The target is a DUF3813 domain-containing protein from Aneurinibacillus.

Target sequence: MRNQLVQDAQQSLNNAFQAVSQLEGTPNEKQVMNSARNAMEHARRAIEQVRSHGEEQTVDEMERQIEQLQARFESAQDDSAKHIN

Starting minibinder: SDDDKKRILRQRKAKLKQFRDYVNQNRSQISSKKYRILKEWIEFLLDWIENVLSSDDEDQMDQAIDNLQSSLSDLAKIMKDALKDN

Folding the sequences together gives this model.
Amino acid sequence: MRNQLVQDAQQSLNNAFQAVSQLEGTPNEKQVMNSARNAMEHARRAIEQVRSHGEEQTVDEMERQIEQLQARFESAQDDSAKHIN
Amino acid sequence: SDDDKKRILRQRKAKLKQFRDYVNQNRSQISSKKYRILKEWIEFLLDWIENVLSSDDEDQMDQAIDNLQSSLSDLAKIMKDALKDN
Repeated sequence: MRNQLVQDAQQSLNNAFQAVSQLEGTPNEKQVMNSARNAMEHARRAIEQVRSHGEEQTVDEMERQIEQLQARFESAQDDSAKHIN
Repeated sequence: SDDDKKRILRQRKAKLKQFRDYVNQNRSQISSKKYRILKEWIEFLLDWIENVLSSDDEDQMDQAIDNLQSSLSDLAKIMKDALKDN
């Protein structure tokens, strides 16, 4: 159902927000980094399911949000590399 | 019931808006990084609630209600920690 796909994507995005925010607080933890990477990957798959069912306006906003989280993830990785020095 | 779930969601939306105001009022007390984390997540949740309220779908309402309680708790902890670090 279209409502179920959007619901799954919103849930997956919320999980990604939580996981990336957790990574930003504990950037040196490999399990936290892997969890954030997996949460973002899951969210991307869920967004793609919504896109394949023609929900253009909803998908555009979801894609902006996942790109914001990707940038934050990459920044947290860079901070982790510097801190490990 | 449907009416009860909408009432809960509207209450959670109001609480989240109050939390957003609190974060903005204390913007100078927290780092730019922490402000961005809080702002982006808060705005996502507000949009999610509005979409669910517009959908009239009870399953979406249930899912949002469950997730909002946990997310609000996480946001409060992030803000509390952000104020301590400053």

Every structure and outcome described here comes from computation, and none has been measured in an experiment.

## F44W, L45A and D59N

In the binder's second helix, F44 lies against target Q10, L13, N14 and F17, and L45 grazes target N14. D59, in the third helix, has no lasting contact. Where does this variant land relative to the starting design?

Result: Far below it, with no reliable binding mode predicted. Tryptophan may be too bulky for the site, though the other substitutions could share the blame. The starting sequence remains the working design.

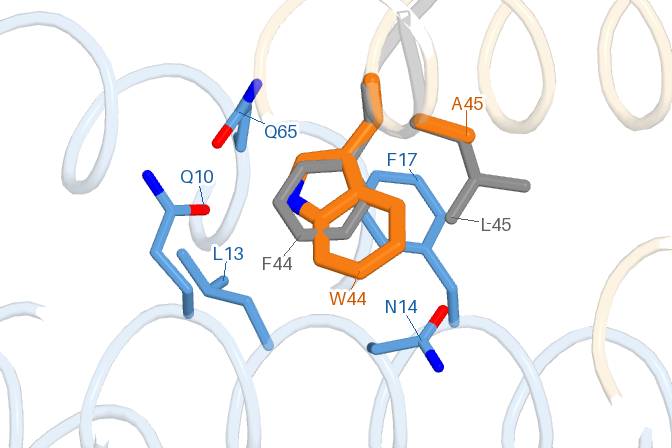
F44W and L45A, overlaid on the earlier pose near target Q10, L13, N14 and F17, with old side chains gray, new ones orange and target residues blue. Each close-up shows one of several predicted models, with close polar atoms joined by dashes; the text counts only contacts that most of the models share.

## Q63M, S71Y and D74Q

Along the binder's third helix, Q63 hydrogen-bonds to target Q7 and Q11, S71 bonds to N14, and D74 brushes Q18. Do these substitutions help or hurt predicted binding?

Result: They hurt badly, and the model cannot place the binder with confidence. Methionine cannot replace glutamine's hydrogen bonds, and tyrosine needs much more room than serine, so either could be responsible.

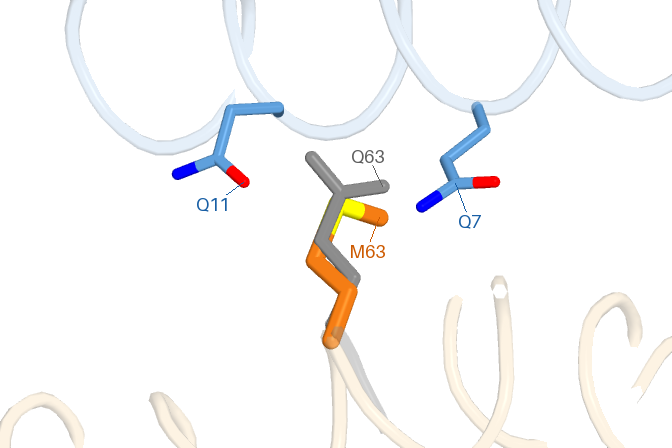
Q63M, overlaid on the earlier pose beside target Q7 and Q11.

## E40Y, Q63M and N67F

Binder E40 forms a salt bridge with target R72, while binder Q63 and N67 both hydrogen-bond to target Q11. What would you anticipate from replacing all three?

Result: A steep predicted decline, with no dependable pose. The target's polar side chains probably lose partners that these greasier residues cannot replace.

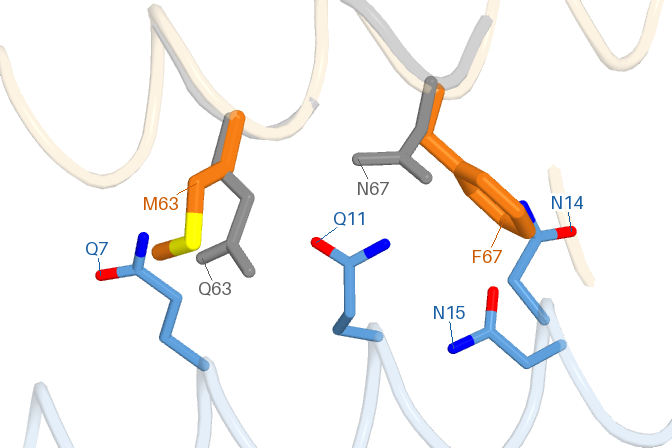
Q63M and N67F, overlaid on the earlier pose near target Q7, Q11, N14 and N15.

## K33R, R36T and F44Y

Binder K33 pairs with target D79, R36 rests against the like-charged target R72, and F44 covers the patch around target L13 and F17. Is this variant expected to be a weaker binder?

Result: Yes, much weaker in the prediction, and its placement is uncertain. K33R keeps its charge and R36T removes a possible repulsion, so suspicion falls on the longer ring of F44Y, though nothing isolates it.

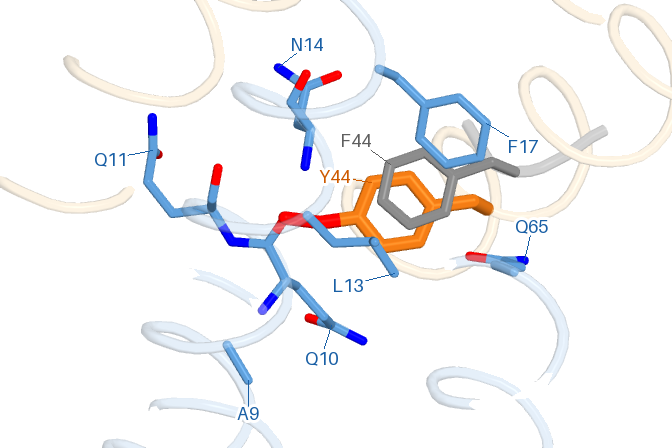
F44Y among target Q10, L13, N14, F17 and Q65.

## I78A

I78, in the binder's third helix, makes only glancing contact with target S21. What is the expected outcome of trimming it to alanine?

Result: Binding is likely to be severely impaired, and no convincing complex emerges. So faint a contact does not explain this. Isoleucine may instead help hold the binder's own helices together.

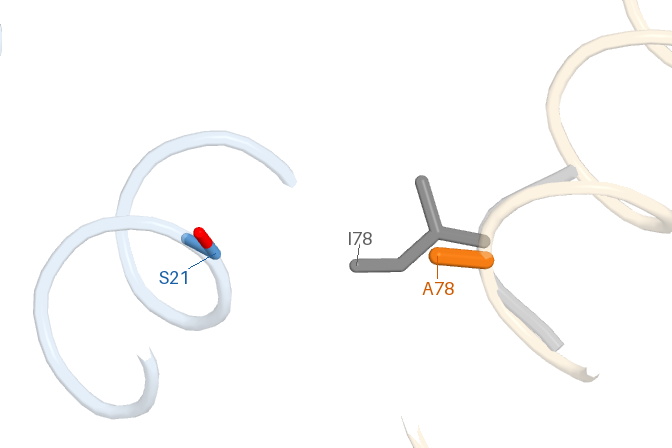
I78A, overlaid on the earlier pose beside target S21.

## Q60K

Binder Q60, early in the third helix, hydrogen-bonds to the backbone of target N3 and leans on Q7. Where does Q60K land relative to the working design?

Result: Below it in predicted binding. Lysine lies against target Q4 and Q7 without the bond to N3. Its positive charge may be poorly accommodated among these neutral side chains.

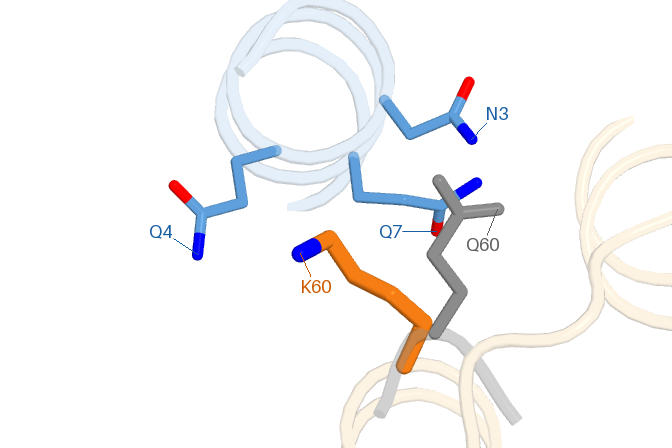
Q60K beside target N3, Q4 and Q7.

## I37M, E40R, L45V and D59T

Binder I37 touches target E24 and R72, and E40 pairs with that same arginine. Binder L45 and D59 have little or no target contact. Does this set help or hurt predicted binding?

Result: It hurts greatly, leaving no trustworthy pose. E40R puts a positive charge opposite target R72, a plausible source of repulsion, but it is only one suspect among four.

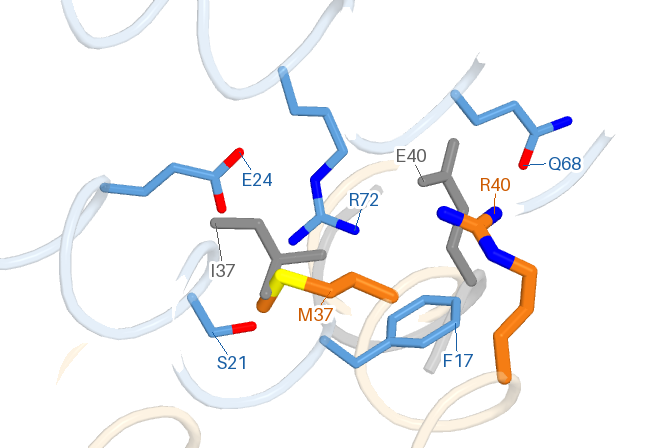
E40R and I37M near target F17, E24, Q68 and R72.

## F44T, L45N, Q60N and Q63L

Binder F44 covers target L13 and F17, with L45 just reaching N14. Binder Q60 and Q63 supply hydrogen bonds to target N3, Q7 and Q11. What would you anticipate from changing both regions?

Result: A large predicted decline, with the binder's position unresolved. Leucine's side chain cannot hydrogen-bond, and threonine and asparagine tend to favor helices less than the residues they replace. Both interface and fold may suffer.

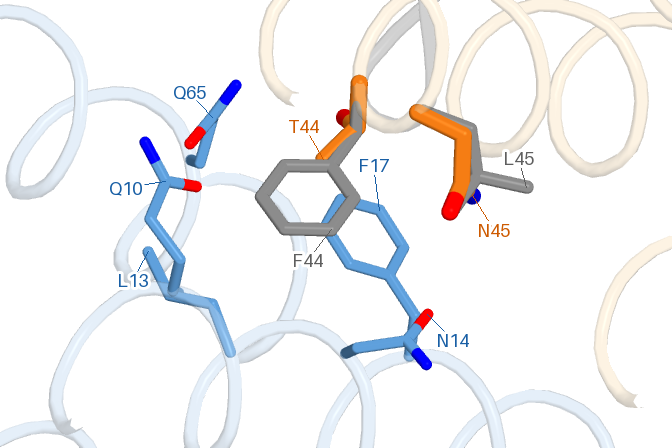
F44T and L45N, overlaid on the earlier pose near target Q10, L13, N14 and F17.

## L45S, W48L, Q63A and D74Q

Binder W48 spreads over target Q10, Q11 and N14, and Q63 bonds to Q7 and Q11. Binder L45 and D74 only skim the target. Is this variant predicted to bind more weakly?

Result: Yes, far more weakly, and the model settles on no clear arrangement. Shrinking W48 and Q63 together plausibly strips much of the cover from target Q11.

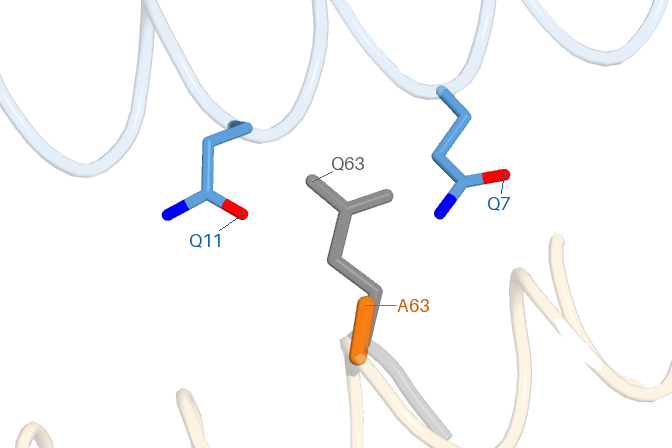
Q63A, overlaid on the earlier pose beside target Q7 and Q11.

## E40M, W48Q, Q63K and N67Q

Binder E40 pairs with target R72, while W48, Q63 and N67 gather around target Q11. What binding outcome do you expect here?

Result: Likely a severe impairment, again without a credible pose. Three of the new side chains can hydrogen-bond, but that may be of little use if their reach and shape no longer match the target.

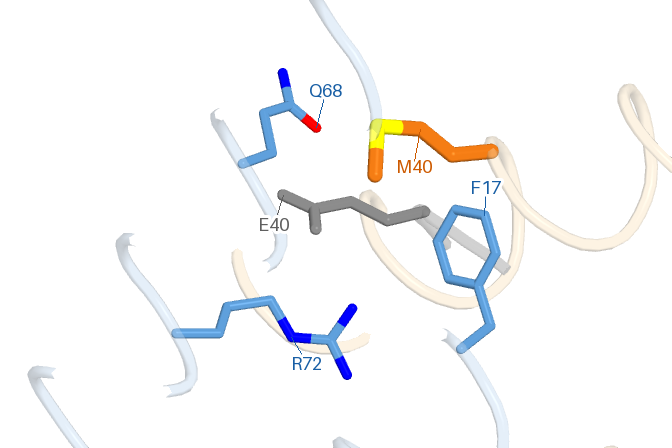
E40M near target F17, Q68 and R72.

## F44N and A64V

Binder F44 sits against target Q10, L13, N14 and F17. A64, in the binder's third helix, has no persistent target contact. Where does this pair land relative to the working design?

Result: Above it in the prediction, and both substitutions are carried forward. Binder N44 hydrogen-bonds to the backbone of target Q10 and touches L13, while V64 still makes no steady contact. Binder E40 now meets target F17 and Q65, and the salt bridges to target R72 and D79 disappear.

The new backbone bond may compensate for the lost ring, or valine may improve the binder's internal packing. This variant cannot separate the two.

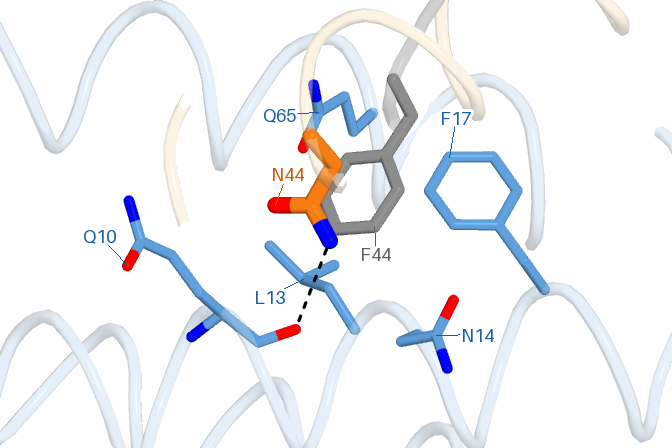
F44N among target Q10, L13, N14, F17 and Q65.

## I37A, E40Q, N44F and D47W

All four lie in the binder's second helix. I37 touches target R72, E40 meets F17, Q65 and Q68, N44 bonds to the Q10 backbone, and D47 sits near the like-charged E61. Do the substitutions help or hurt predicted binding?

Result: They help, and this becomes the working design. Binder W47 lies across target Q10, T58, E61 and M62, and Q40 hydrogen-bonds to Q65, Q68 and R72. The restored F44 regains its old patch, A37 hardly reaches the target, and binder K33 pairs with target D79 again.

Replacing a repulsive charge with a broad ring is an appealing explanation, as is glutamine's ability to both donate and accept hydrogen bonds. The credit still belongs to the group.

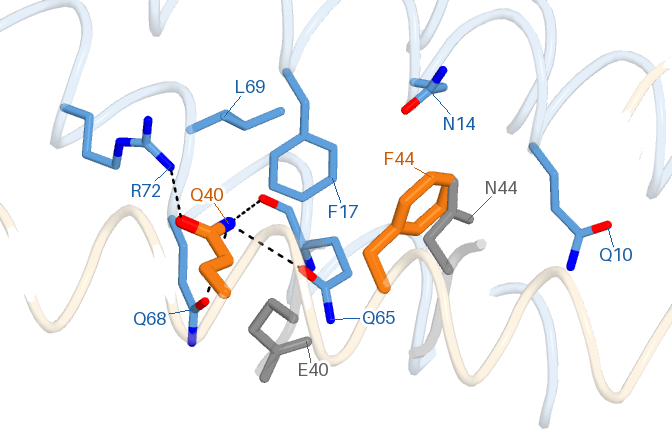
E40Q and N44F near target Q10, F17, Q65, Q68 and R72.

## K33Q, A37G and S71Q

Binder K33 bonds to target S75 and pairs with D79, A37 grazes E24 and R72, and S71 hydrogen-bonds to N14. What would you anticipate for this variant?

Result: A sharp predicted decline. Binder Q71 keeps the bond to target N14, but Q33 and G37 scarcely reach the target. The lost salt bridge and glycine's tendency to loosen a helix are both plausible causes.

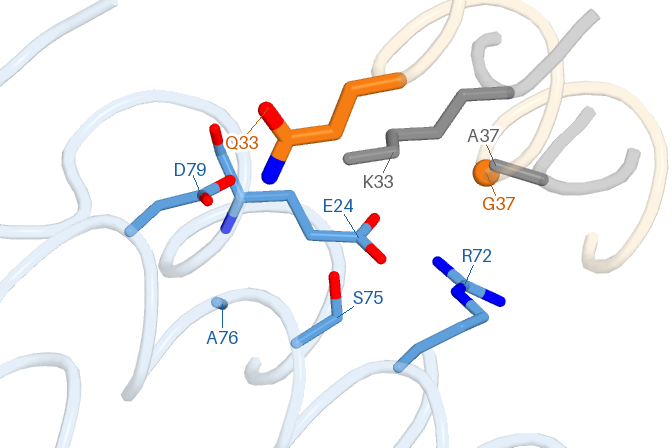
K33Q and A37G near target E24, R72, S75 and D79.

## W41Y

W41, in the binder's second helix, hydrogen-bonds to target N14 and rests on F17, Q18 and S21. Does tyrosine make for a weaker predicted binder?

Result: Yes, a weaker one, so tryptophan stays for now. Y41 keeps the N14 bond and the F17 contact but no longer packs against Q18 or S21. Other contacts are both gained and lost. The smaller ring probably leaves this stretch of the target less well covered.

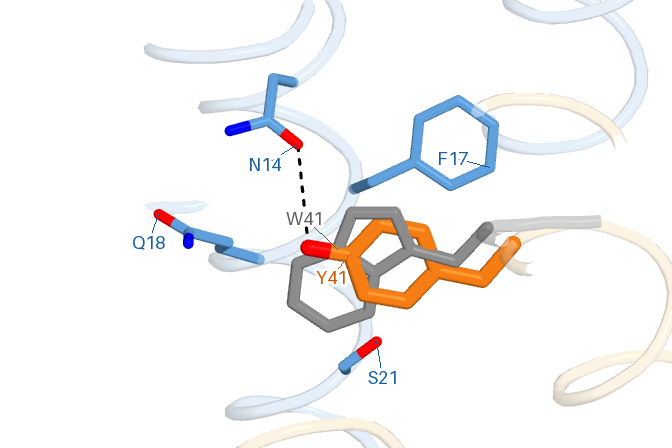
W41Y beside target N14, F17, Q18 and S21.

## L45E and Q63S

Binder L45 is marginally in touch with target N14, while Q63 both bonds to and lies against target Q11. What outcome do you expect from this pair?

Result: Binding is likely to be heavily impaired, and the modelled binder shifts position. E45 and S63 only brush the target, and binder W47 loses target M62. Serine is probably too short to reach Q11, and a charge at 45 may disturb the binder's own packing.

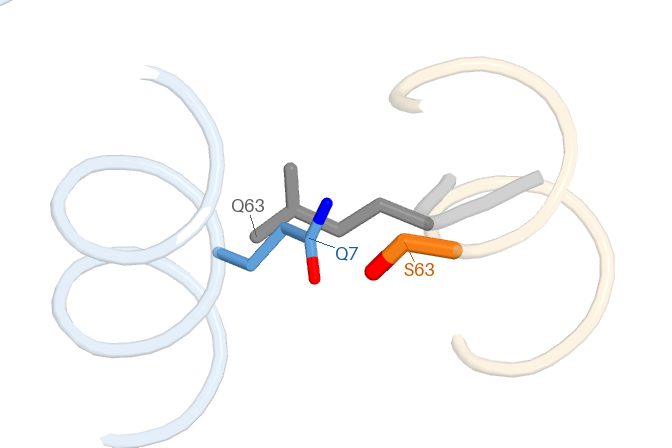
Q63S near target Q7, with the old binder overlaid on the new pose.

## S55H and S71H

S55, in the binder's second helix, just reaches target N3, and binder S71 hydrogen-bonds to target N14. Where do two histidines land relative to the working design?

Result: Far below it, with no assured pose predicted. Histidine can hydrogen-bond, but its ring may be too large for one or both sites.

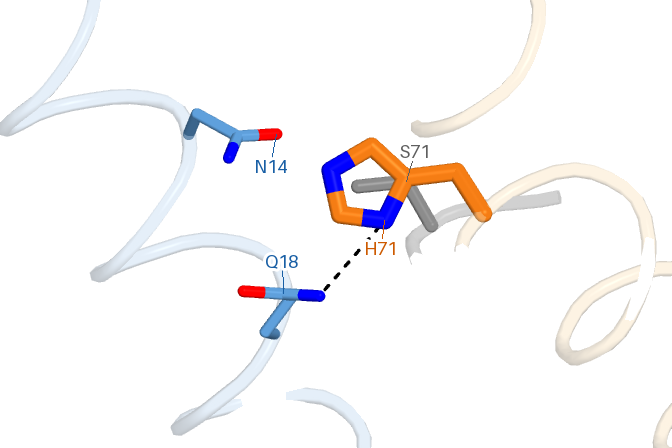
S71H beside target N14 and Q18.

## W41Y, V52R and D74F

Binder W41 bonds to target N14 and covers F17, Q18 and S21. Binder V52 grazes target Q7, and D74 grazes Q18. Does this combination help or hurt predicted binding?

Result: It helps, and all three enter the working design. Binder F74 lies over target Q18, S21 and Q22. Y41 hydrogen-bonds to N14 and Q18 and packs on both as well as F17, while R52 makes only light contact. Binder S71 gains a bond to target Q18, though Q40 loses its bonds to Q65 and Q68.

W41Y alone was unfavorable, so its companions matter. F74 plausibly covers the surface that the smaller ring leaves open.

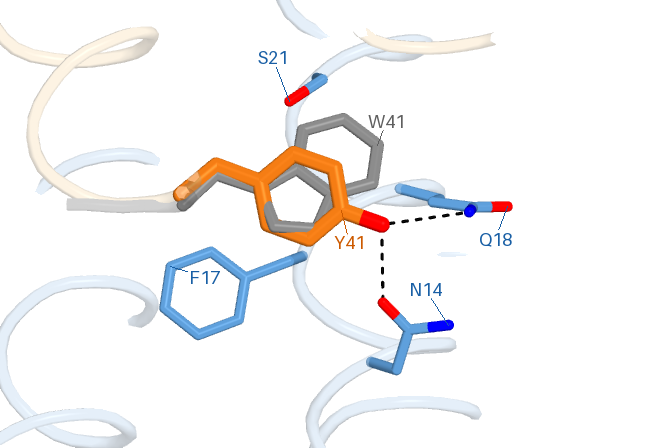
W41Y beside target N14, F17, Q18 and S21.

## Q60L

In the working design, binder Q60 rests on target Q7 without hydrogen-bonding to N3. What would you anticipate from leucine here?

Result: A predicted improvement, and Q60L is kept. Leucine nestles against target N3, Q4 and Q7, and its backbone hydrogen-bonds to Q7. Binder R52 also gains a bond to Q7, and W47 reaches target Q65.

Even polar side chains have carbon stems to pack against. Leucine seems to use them without the charge that lysine brought to an earlier design.

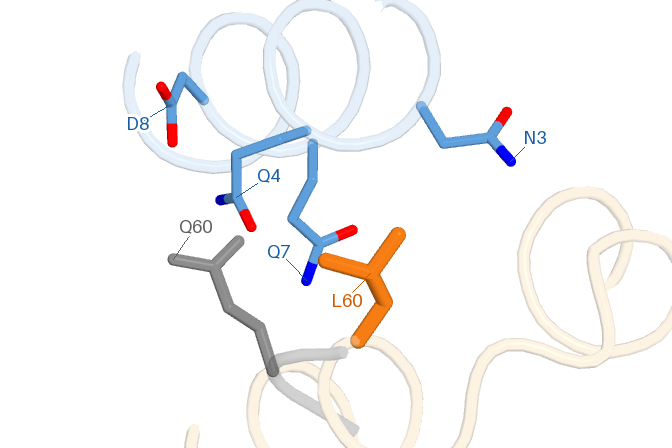
Q60L beside target N3, Q4, Q7 and D8.

## F44V and F74M

Binder F44 covers target Q10, L13, N14 and F17, and F74 covers Q18, S21 and Q22. Does exchanging both rings for other hydrophobic side chains weaken predicted binding?

Result: Yes, drastically, and the complex is no longer modelled with confidence. Hydrophobicity alone appears insufficient. Valine offers neither phenylalanine's surface nor asparagine's hydrogen bond, and flexible methionine may cover its site less well.

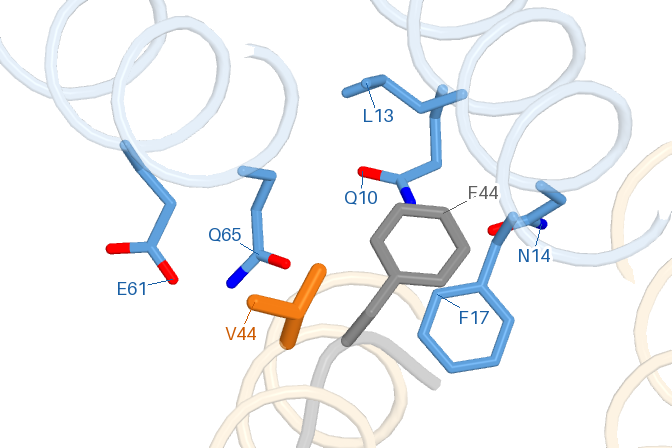
F44V near target Q10, L13, N14, F17, E61 and Q65.

## What this target wants from a binder

The best design overall is the one completed by Q60L. It carries I37A, E40Q, W41Y, D47W, V52R, Q60L, A64V and D74F, and is predicted to bind far better than the start, with a confidently modelled interface.

Final sequence: SDDDKKRILRQRKAKLKQFRDYVNQNRSQISSKKYRALKQYIEFLLWWIENRLSSDDEDLMDQVIDNLQSSLSFLAKIMKDALKDN

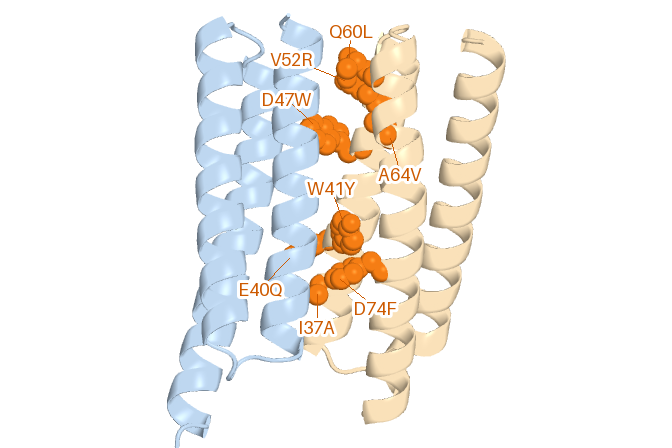
The final complex, with the target pale blue, the binder pale orange and side chains that differ from the start as orange spheres.

The predictions favor aromatic cover along the target's helices. Binder F44 sits over target L13 and F17, W47 over T58, E61 and M62, W48 over Q7, Q10, Q11 and N14, and F74 over Q18, S21 and Q22. At binder position 41, tyrosine succeeds alongside R52 and F74, while tryptophan does better without them. Position 60 favors leucine, the only gain traced to a single substitution.

Around these, the predictions favor polar residues of suitable reach. Binder K33 pairs with target D79, and Q40 bonds to R72, N51 to Q10, R52 to Q7, N67 to Q11, and S71 to N14 and Q18. Binder Q63 rests against target Q7.

Lysine at binder position 60 and alanine at 78 are each disfavored on their own. The predictions also argue against replacing L45 or Q63, enlarging S71, putting a positive charge at 40, or using larger rings or threonine or valine at 44, although asparagine is tolerated there alongside V64. Those warnings are less certain, because each comes from variants with several substitutions.